The starting design is a 116-residue nanobody that sits against a largely helical patch on the carrier domain of imqB, a nonribosomal peptide synthetase from Aspergillus flavus.

Target sequence: AIATPKEEKLQKIWADALGVKSIQAEDNFFTIGGDSIAAMRLVGLARDQGLLLSVADIFQRPRLYEMAEKAAETG

Starting nanobody: EVQLVESGGGLVQAGGSLRLSCAASGSISSVVIRGWYRQAPGKQRVVVASIFSDGMIFYSNSVKGRFTISRDNAKNTVYLQMNSLKPEDTAVYYCWLLLKSDTEYWGQGTQVTVSS

Co-folded model of the target and the binder:
């Protein structure tokens, strides 16, 4: 289950980037529909919401909970 | 079960080239991504390049313009052409495969050493 505010924020960003309704904390971005285009869109959407991620970060931490841990908040 | 076997590593002088290969054995279905990671001594394993099932490609900034990933689906093989090699490219290179089932496979690693 989604456990933190950052995970909740990132869940909504994933939903927007992927067009999916149900996202679990353990889901892997790439196996639930993410591709290279979705990854680039996610980086942009995250930045608009004050989260810093790179595409490399998504490859290295592709699960929602891991990605939330990696994402740095800006201001 | 899938096994990934890398080949093509070795010792090369700076400015040189190497071509890595990664053959997949066994039955592969529903591949999402294939790619290459590397791990330098004392550092974390990091992504180098990947190719998605639809043909879209990602390169890390450190290798963009110098490395080229490609695949031969008939041979179940991915390749990494490494040009203009630098000492900082020295690492164990691992090929990697992710299936739709969320199963991933890693090769044994092949050493690439770039001397100055």
């Amino acid at each position: 289950a989604i456990a933190t505010p950052k995970e909740e924020k990132l869940q909504k960003i994933w939903a927007d980037a992927l067009g999916v309704k149900s996202i679990q904390a353990e889901d892997n971005f790439f196996t639930i529909g993410g591709d290279s285009i979705a990854a680039m869109r996610l980086v942009g959407l995250a930045r608009d919401q004050g989260l810093l991620l790179s595409v490399a970060d998504i490859f290295q931490r592709p699960r929602l909970y891991e990605m939330a841990e990696k994402a740095a908040e800006t201001g | 079960e899938v096994q990934l076997v890398e080949s093509g590593g070795g010792l090369v002088q700076a400015g040189g080239s190497l071509r890595l290969s990664c053959a997949a054995s066994g039955s592969i279905s529903s591949v999402v991504i294939r790619g290459w990671y590397r791990q330098a001594p004392g550092k974390q394993r990091v992504v180098v390049a990947s190719i998605f099932s639809d043909g879209m490609i990602f390169y890390s900034n450190s290798v963009k313009g110098r490395f080229t990933i490609s695949r031969d689906n008939a041979k179940n093989t991915v390749y990494l052409q490494m040009n203009s090699l630098k000492p900082e490219d020295t690492a164990v290179y691992y090929c990697w495969l992710l299936l739709k089932s969320d199963t991933e496979y890693w090769g044994q690693g092949t050493q690439v050493t770039v001397s100055s």

All structures and outcomes here are computed predictions, plausible but untested by experiment. Residues are numbered sequentially along each chain, without an antibody numbering scheme.

The binder gathers around the target's F59, touching it with I33 from CDR1, S50, F52 and F58 from CDR2, W96 from CDR3 and V47 from the framework. The binder's Y37 hydrogen bonds to that residue's backbone, while its V46 and V47 meet the target's Q60. CDR3 also reaches the target's N28, T31 and R63, and CDR2 lies along the target's D35, S36 and I37.

In each step, a script edits the current lead, meaning the best binder so far, and the variant is compared with it.

## Step 1: F58H and L98F

As a result of F58H and L98F, predicted affinity toward the target is lost. The binder's F58 rests against the target's V55, A56 and F59, and its L98 against the target's T31. The variant has no reliable modelled placement. Histidine may be too polar for that hydrophobic patch, or phenylalanine too bulky beside T31, but the two effects can't be separated. The starting design remains the current lead.

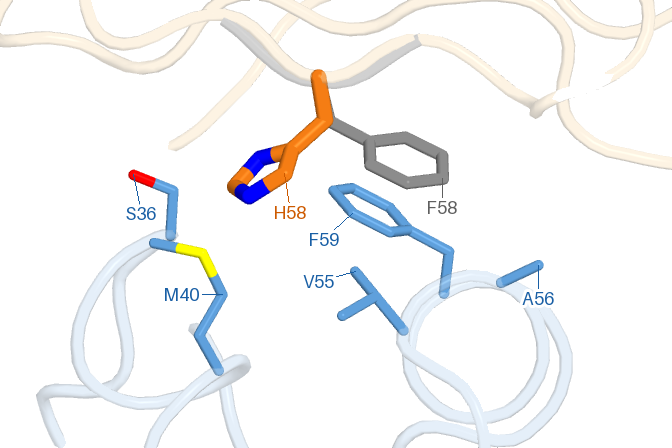
F58H laid onto the earlier pose near target V55, A56 and F59, with the old side chain gray, the new one orange and target residues blue. Throughout, dashed lines are the polar contacts of just the one model drawn; a bond that most other predictions lack is treated as absent in the text.

## Step 2: I33M

Here's the takeaway for I33M: predicted binding deteriorates. In CDR1, I33 touches the rings of the target's F30 and F59, and with methionine there the binder's position becomes uncertain. Both side chains are hydrophobic, so the longer, more flexible shape may be the trouble. The edit is dropped.

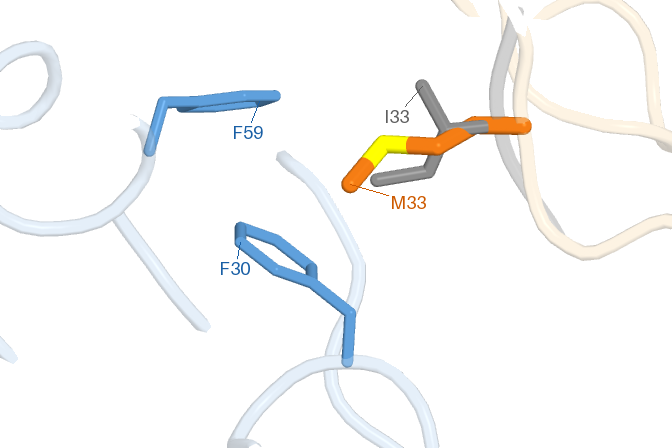
I33M beside the target's F30 and F59.

## Step 3: F52K and F58W

The variant with F52K and F58W is predicted to lose affinity. In CDR2, F52 spans the target's F30, D35, S36 and F59. Lysine could in principle pair with D35, but it gives up a broad aromatic face, while tryptophan needs more room at binder position 58. No dependable pose emerges to show which matters more, and neither edit is kept.

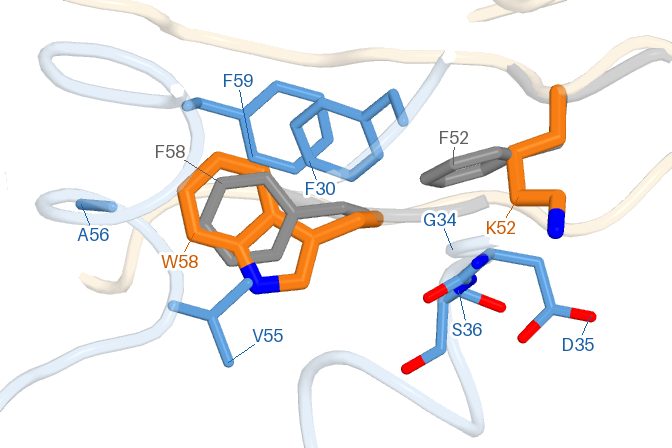
F52K and F58W laid onto the earlier pose, with target F30, D35, V55 and F59.

## Step 4: M56S and L99K

With M56S and L99K, affinity toward the target is expected to rise. The binder's M56 leaned on the target's I37, whereas serine hydrogen bonds to the target's S36. In CDR3, position 99 only grazes the target's T31, as either leucine or lysine. A polar side chain may suit binder position 56 better, though the paired edits leave the credit uncertain. Both enter the current lead.

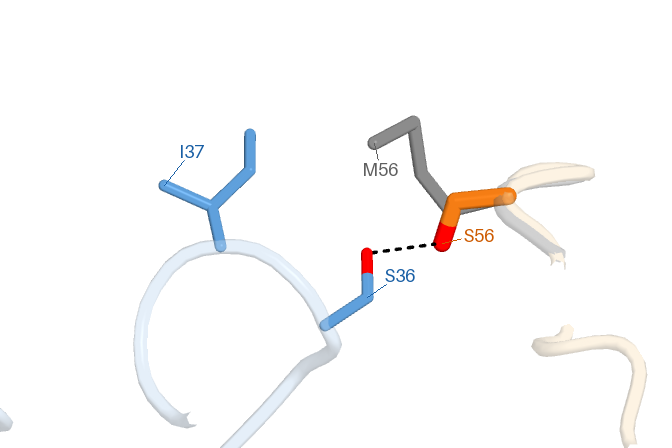
M56S next to the target's S36 and I37.

## Step 5: I33Q and F52Y

The takeaway for I33Q and F52Y: modelled binding deteriorates sharply. Both original residues touch the target's F30 and F59, and both replacements bring polar groups toward those rings. Burying an amide or hydroxyl without a partner is costly, which could explain why the variant finds no convincing fit. The current lead stands.

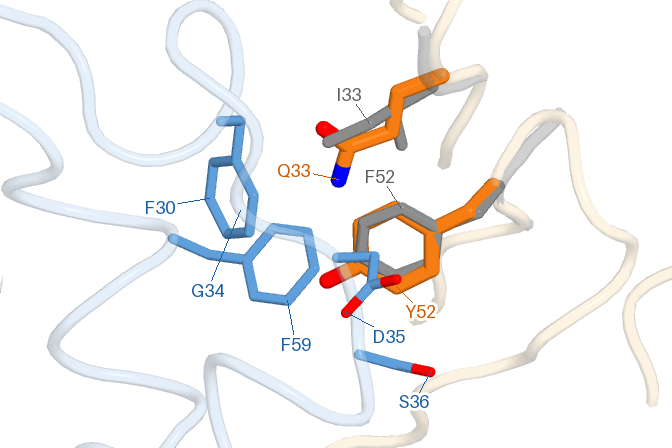
I33Q and F52Y laid onto the earlier pose, near target F30, D35 and F59.

## Step 6: I33V

The I33V variant roughly keeps its predicted affinity. Valine, one carbon shorter, loses touch with the target's F30 and only brushes its F59. Those contacts seem to contribute little, so the earlier setback with methionine more likely reflects an awkward fit than a need for isoleucine. With no clear gain, the current lead keeps I33.

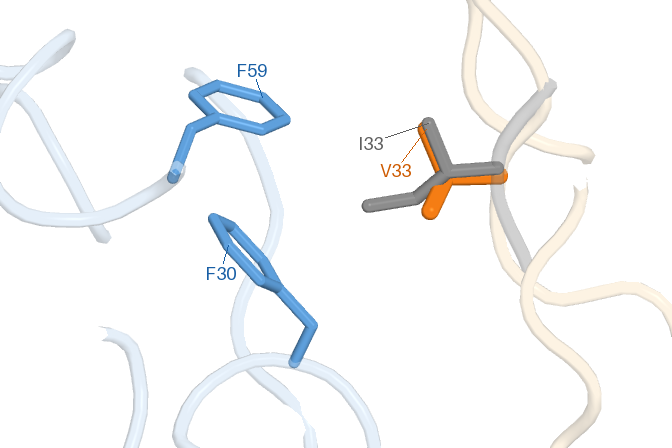
I33V with the target's F30 and F59.

## Step 7: V32F and F52R

As a result of V32F and F52R, much predicted affinity is lost. In the current lead, V32 makes only glancing contact with the target's F30, while F52 lies against both F30 and F59 of the target. The variant can't be placed with confidence. A charge among those rings is a plausible cause, as is added bulk in CDR1. Both edits are discarded.

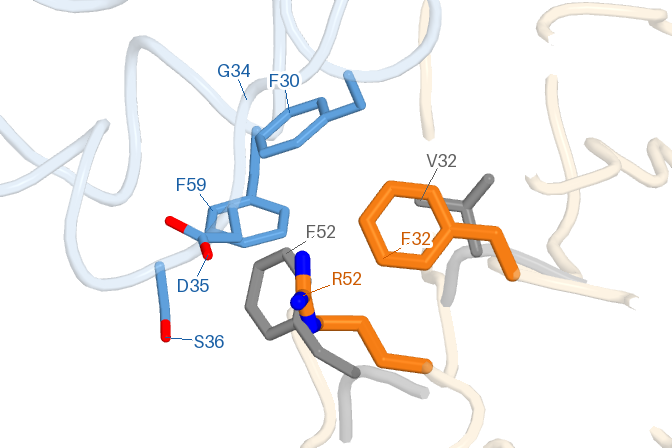
V32F and F52R near the target's F30, D35, S36 and F59.

## Step 8: F58L and K100G

For F58L and K100G, the takeaway is that computed binding deteriorates badly. Leucine is still hydrophobic, but may not cover the target's V55, A56 and F59 as a flat ring does. The binder's K100 only skims the target's T31 at this stage, although glycine could loosen CDR3. The modelled complex is too uncertain to settle the cause, and the edits are dropped.

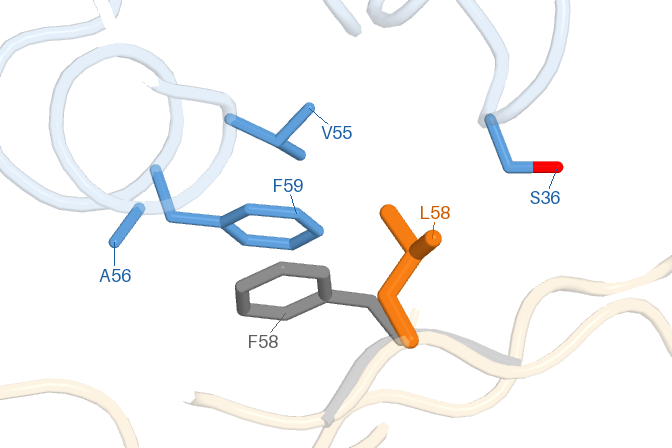
F58L laid onto the earlier pose, with target S36, V55, A56 and F59.

## Step 9: D54R and I57T

The variant carrying D54R and I57T gains predicted affinity. The binder's D54 sat close to the target's D35, putting two negative charges together. Arginine removes that pairing without making a lasting contact of its own. The binder's T57 lightly touches the target's S36, where isoleucine had no steady partner. Relief of repulsion is a likely explanation, though it isn't isolated here. Both edits carry forward.

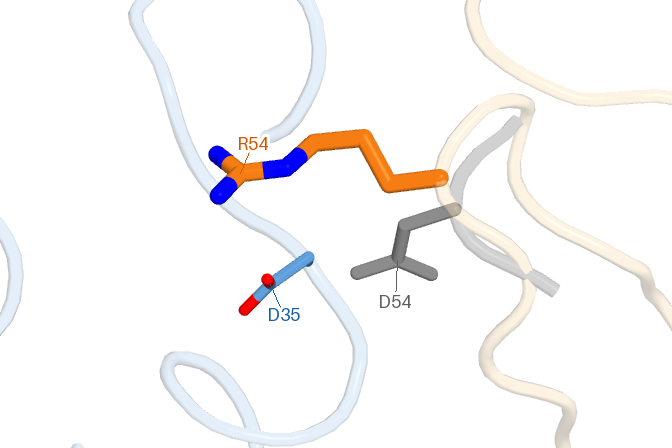
D54R near the target's D35.

## Step 10: F58V and K100L

With F58V and K100L, a large loss of affinity is predicted. The binder's V58 touches the target's S36 and F59, but no longer reaches its V55 and A56. Leucine at binder position 100 rests on the target's T31, without the hydrogen bond that lysine makes to its backbone in the current lead. Either loss could matter, and neither edit stays.

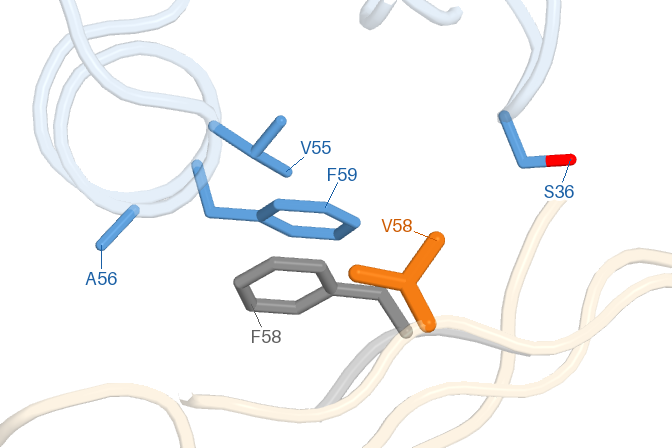
F58V among the target's S36, V55, A56 and F59.

## Step 11: F52Y and D102N

Here's the takeaway for F52Y and D102N: predicted binding deteriorates steeply. In CDR3, D102 hydrogen bonds to the target's N28, touches its T31 and forms a salt bridge with its R63. Asparagine has a similar shape but lacks the charge for that bridge, while tyrosine adds a hydroxyl to a closely surrounded ring. Either might explain the lack of a trustworthy pose. The current lead is unchanged.

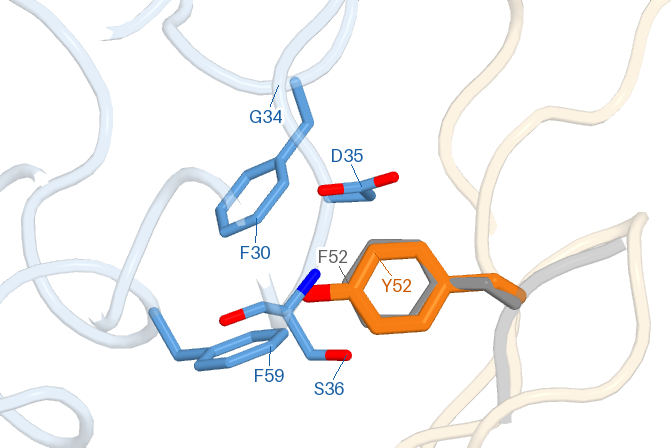
F52Y beside the target's F30, G34, D35, S36 and F59.

## Step 12: F58P and D102A

The F58P and D102A variant loses a great deal of modelled affinity. Proline removes the ring covering the target's V55, A56 and F59, and may distort the binder's backbone. Alanine can make neither of aspartate's polar links to the target's N28 and R63. The binder has no well-defined placement, and both edits are set aside.

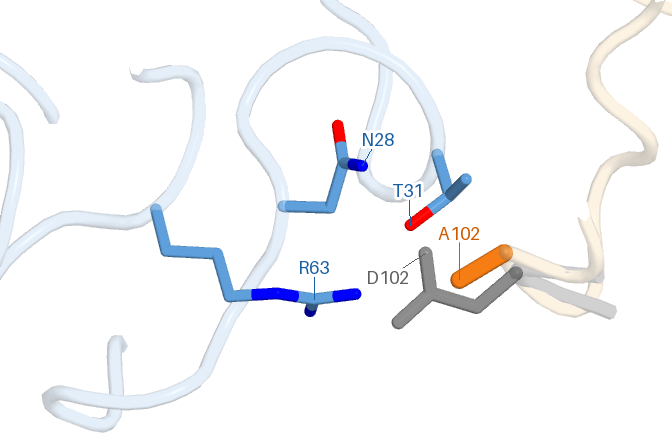
D102A laid onto the earlier pose, with target N28, T31 and R63.

## Step 13: S53K

As a result of S53K, predicted affinity is neither clearly gained nor lost. Although this position is next to the binder's F52, neither serine nor lysine holds a contact with the target. The added charge apparently has no partner within reach, and the current lead keeps S53.

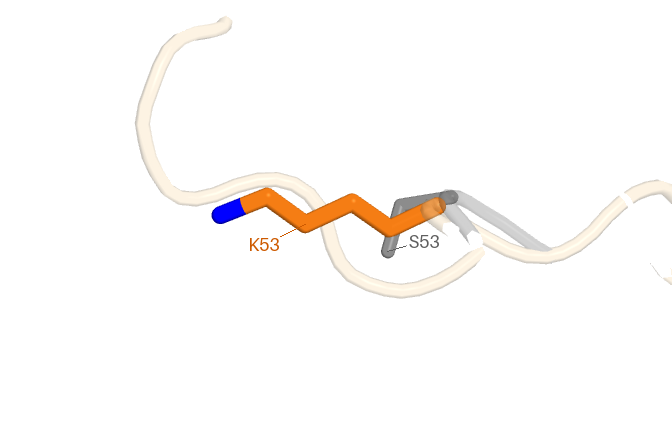
S53K, with no target residue close enough to be drawn.

## Step 14: F52M and F58Y

The takeaway for F52M and F58Y: binding is expected to deteriorate. Methionine touches only the target's D35, giving up its F30, S36 and F59. Tyrosine holds the target's V55 and F59 but loses its A56. Elsewhere, binder V32 settles against target F30, while binder W96 comes off target F59. Thinner coverage of F59 probably contributes to the loss, and the edits are not kept.

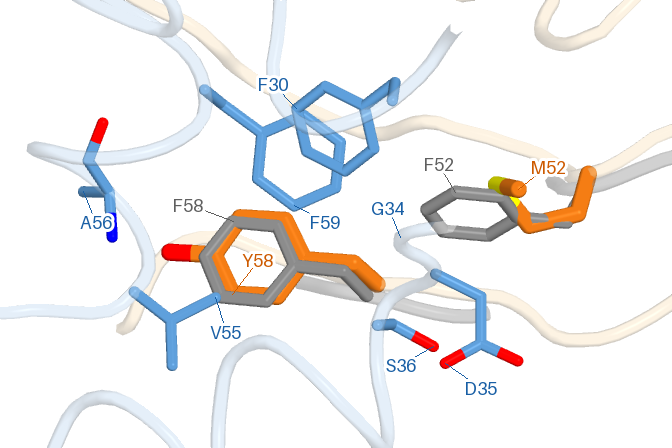
F52M and F58Y with the target's F30, D35, V55, A56 and F59.

## Step 15: S56H and K100Q

The variant with S56H and K100Q keeps about the same predicted affinity. Histidine trades serine's hydrogen bond to the target's S36 for contact with its I37. Glutamine preserves the hydrogen bond to the backbone of target T31, suggesting that lysine's charge is dispensable there. The current lead stays as it is.

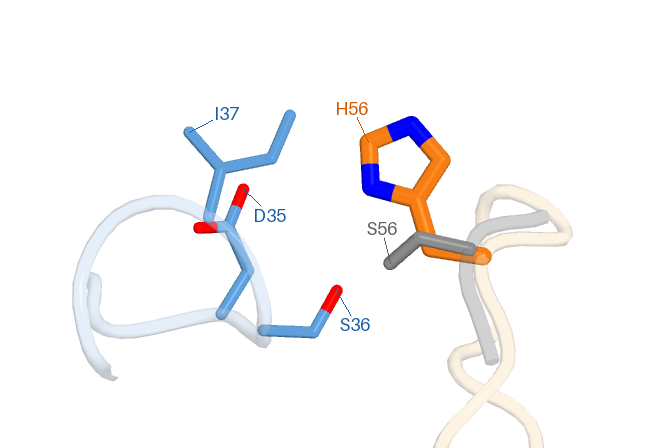
S56H alongside the target's D35, S36 and I37.

## Step 16: E104N

As a result of E104N, modelled affinity toward the target is gained. Neither side chain at this CDR3 position makes steady contact with the target, so direct contacts don't explain the result. The binder's nearby D102 does now nestle against the target's N28, hinting at an indirect effect on the loop. The edit joins the current lead.

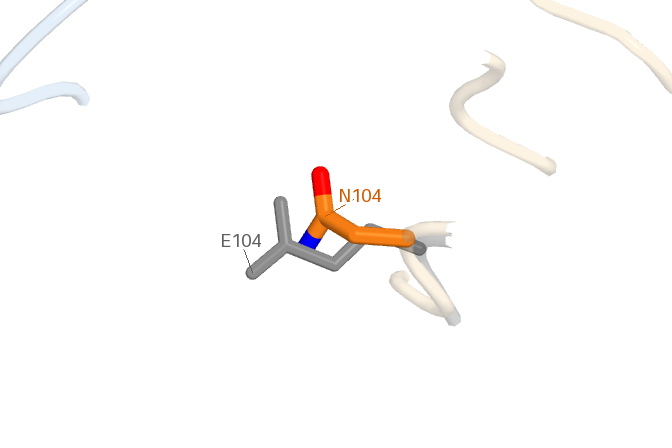
E104N, with no target residue near enough to show.

## Step 17: I33V and S56R

Here's the takeaway for I33V and S56R: predicted binding improves. Arginine gives up the hydrogen bond to the target's S36, but lies along its D35 and I37 and forms a salt bridge with D35. The binder's V33 lets go of the target's F30 and F59, while its V32 closes onto F30. Binder D102 also loses its added packing against target N28.

Because I33V alone made little difference in an earlier lead, the arginine is the likelier source of the gain. Both edits are kept.

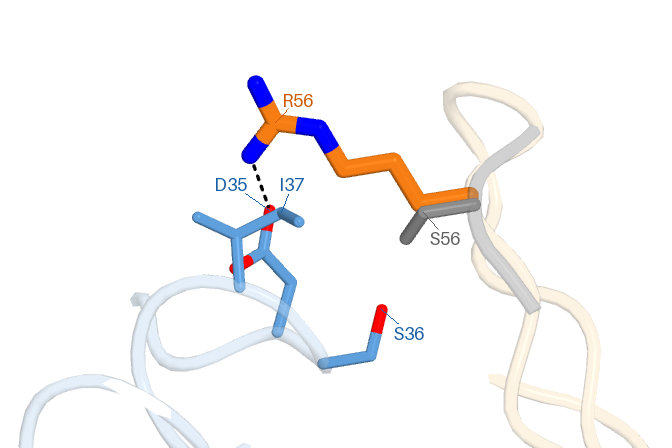
S56R with the target's D35, S36 and I37.

## What the predictions favor

The best design overall carries I33V, D54R, M56R (by way of serine), I57T, L99K and E104N. Its predicted binding is far better than the starting design's, and its interface is modelled with confidence, including a backbone hydrogen bond between binder T57 and target S36.

Final nanobody: EVQLVESGGGLVQAGGSLRLSCAASGSISSVVVRGWYRQAPGKQRVVVASIFSRGRTFYSNSVKGRFTISRDNAKNTVYLQMNSLKPEDTAVYYCWLLKKSDTNYWGQGTQVTVSS

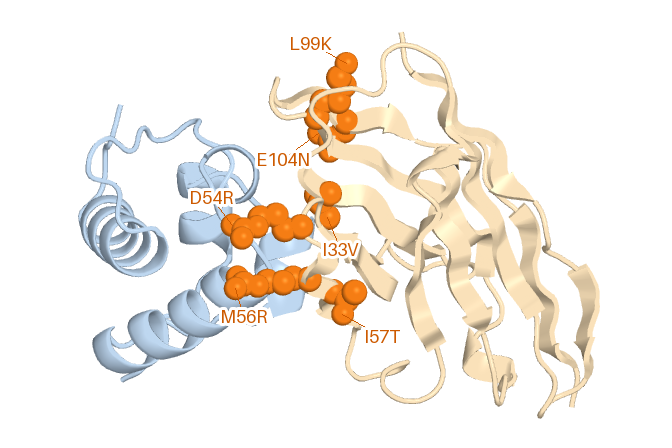
The final complex, with the target pale blue, the binder pale orange and side chains that differ from the start as orange spheres.

The predictions favor phenylalanine at binder positions 52 and 58, covering the target's hydrophobic F30, V55, A56 and F59, with support from the binder's Y37, V47, S50 and W96. Every variant that replaces either ring fares worse, even with another aromatic, though each also carries a second edit. Binder position 33 accepts a compact, branched isoleucine or valine better than methionine.

Around that core, the favored side chains complement the target's polar groups. On the binder, that means aspartate at 102 for the target's N28 and R63, a hydrogen bond donor at 100 for the backbone of target T31, and arginine at 56 for the target's D35 and I37. The predictions argue against placing a negative charge near D35, removing the one that faces R63, or trading away either of the binder's central phenylalanines.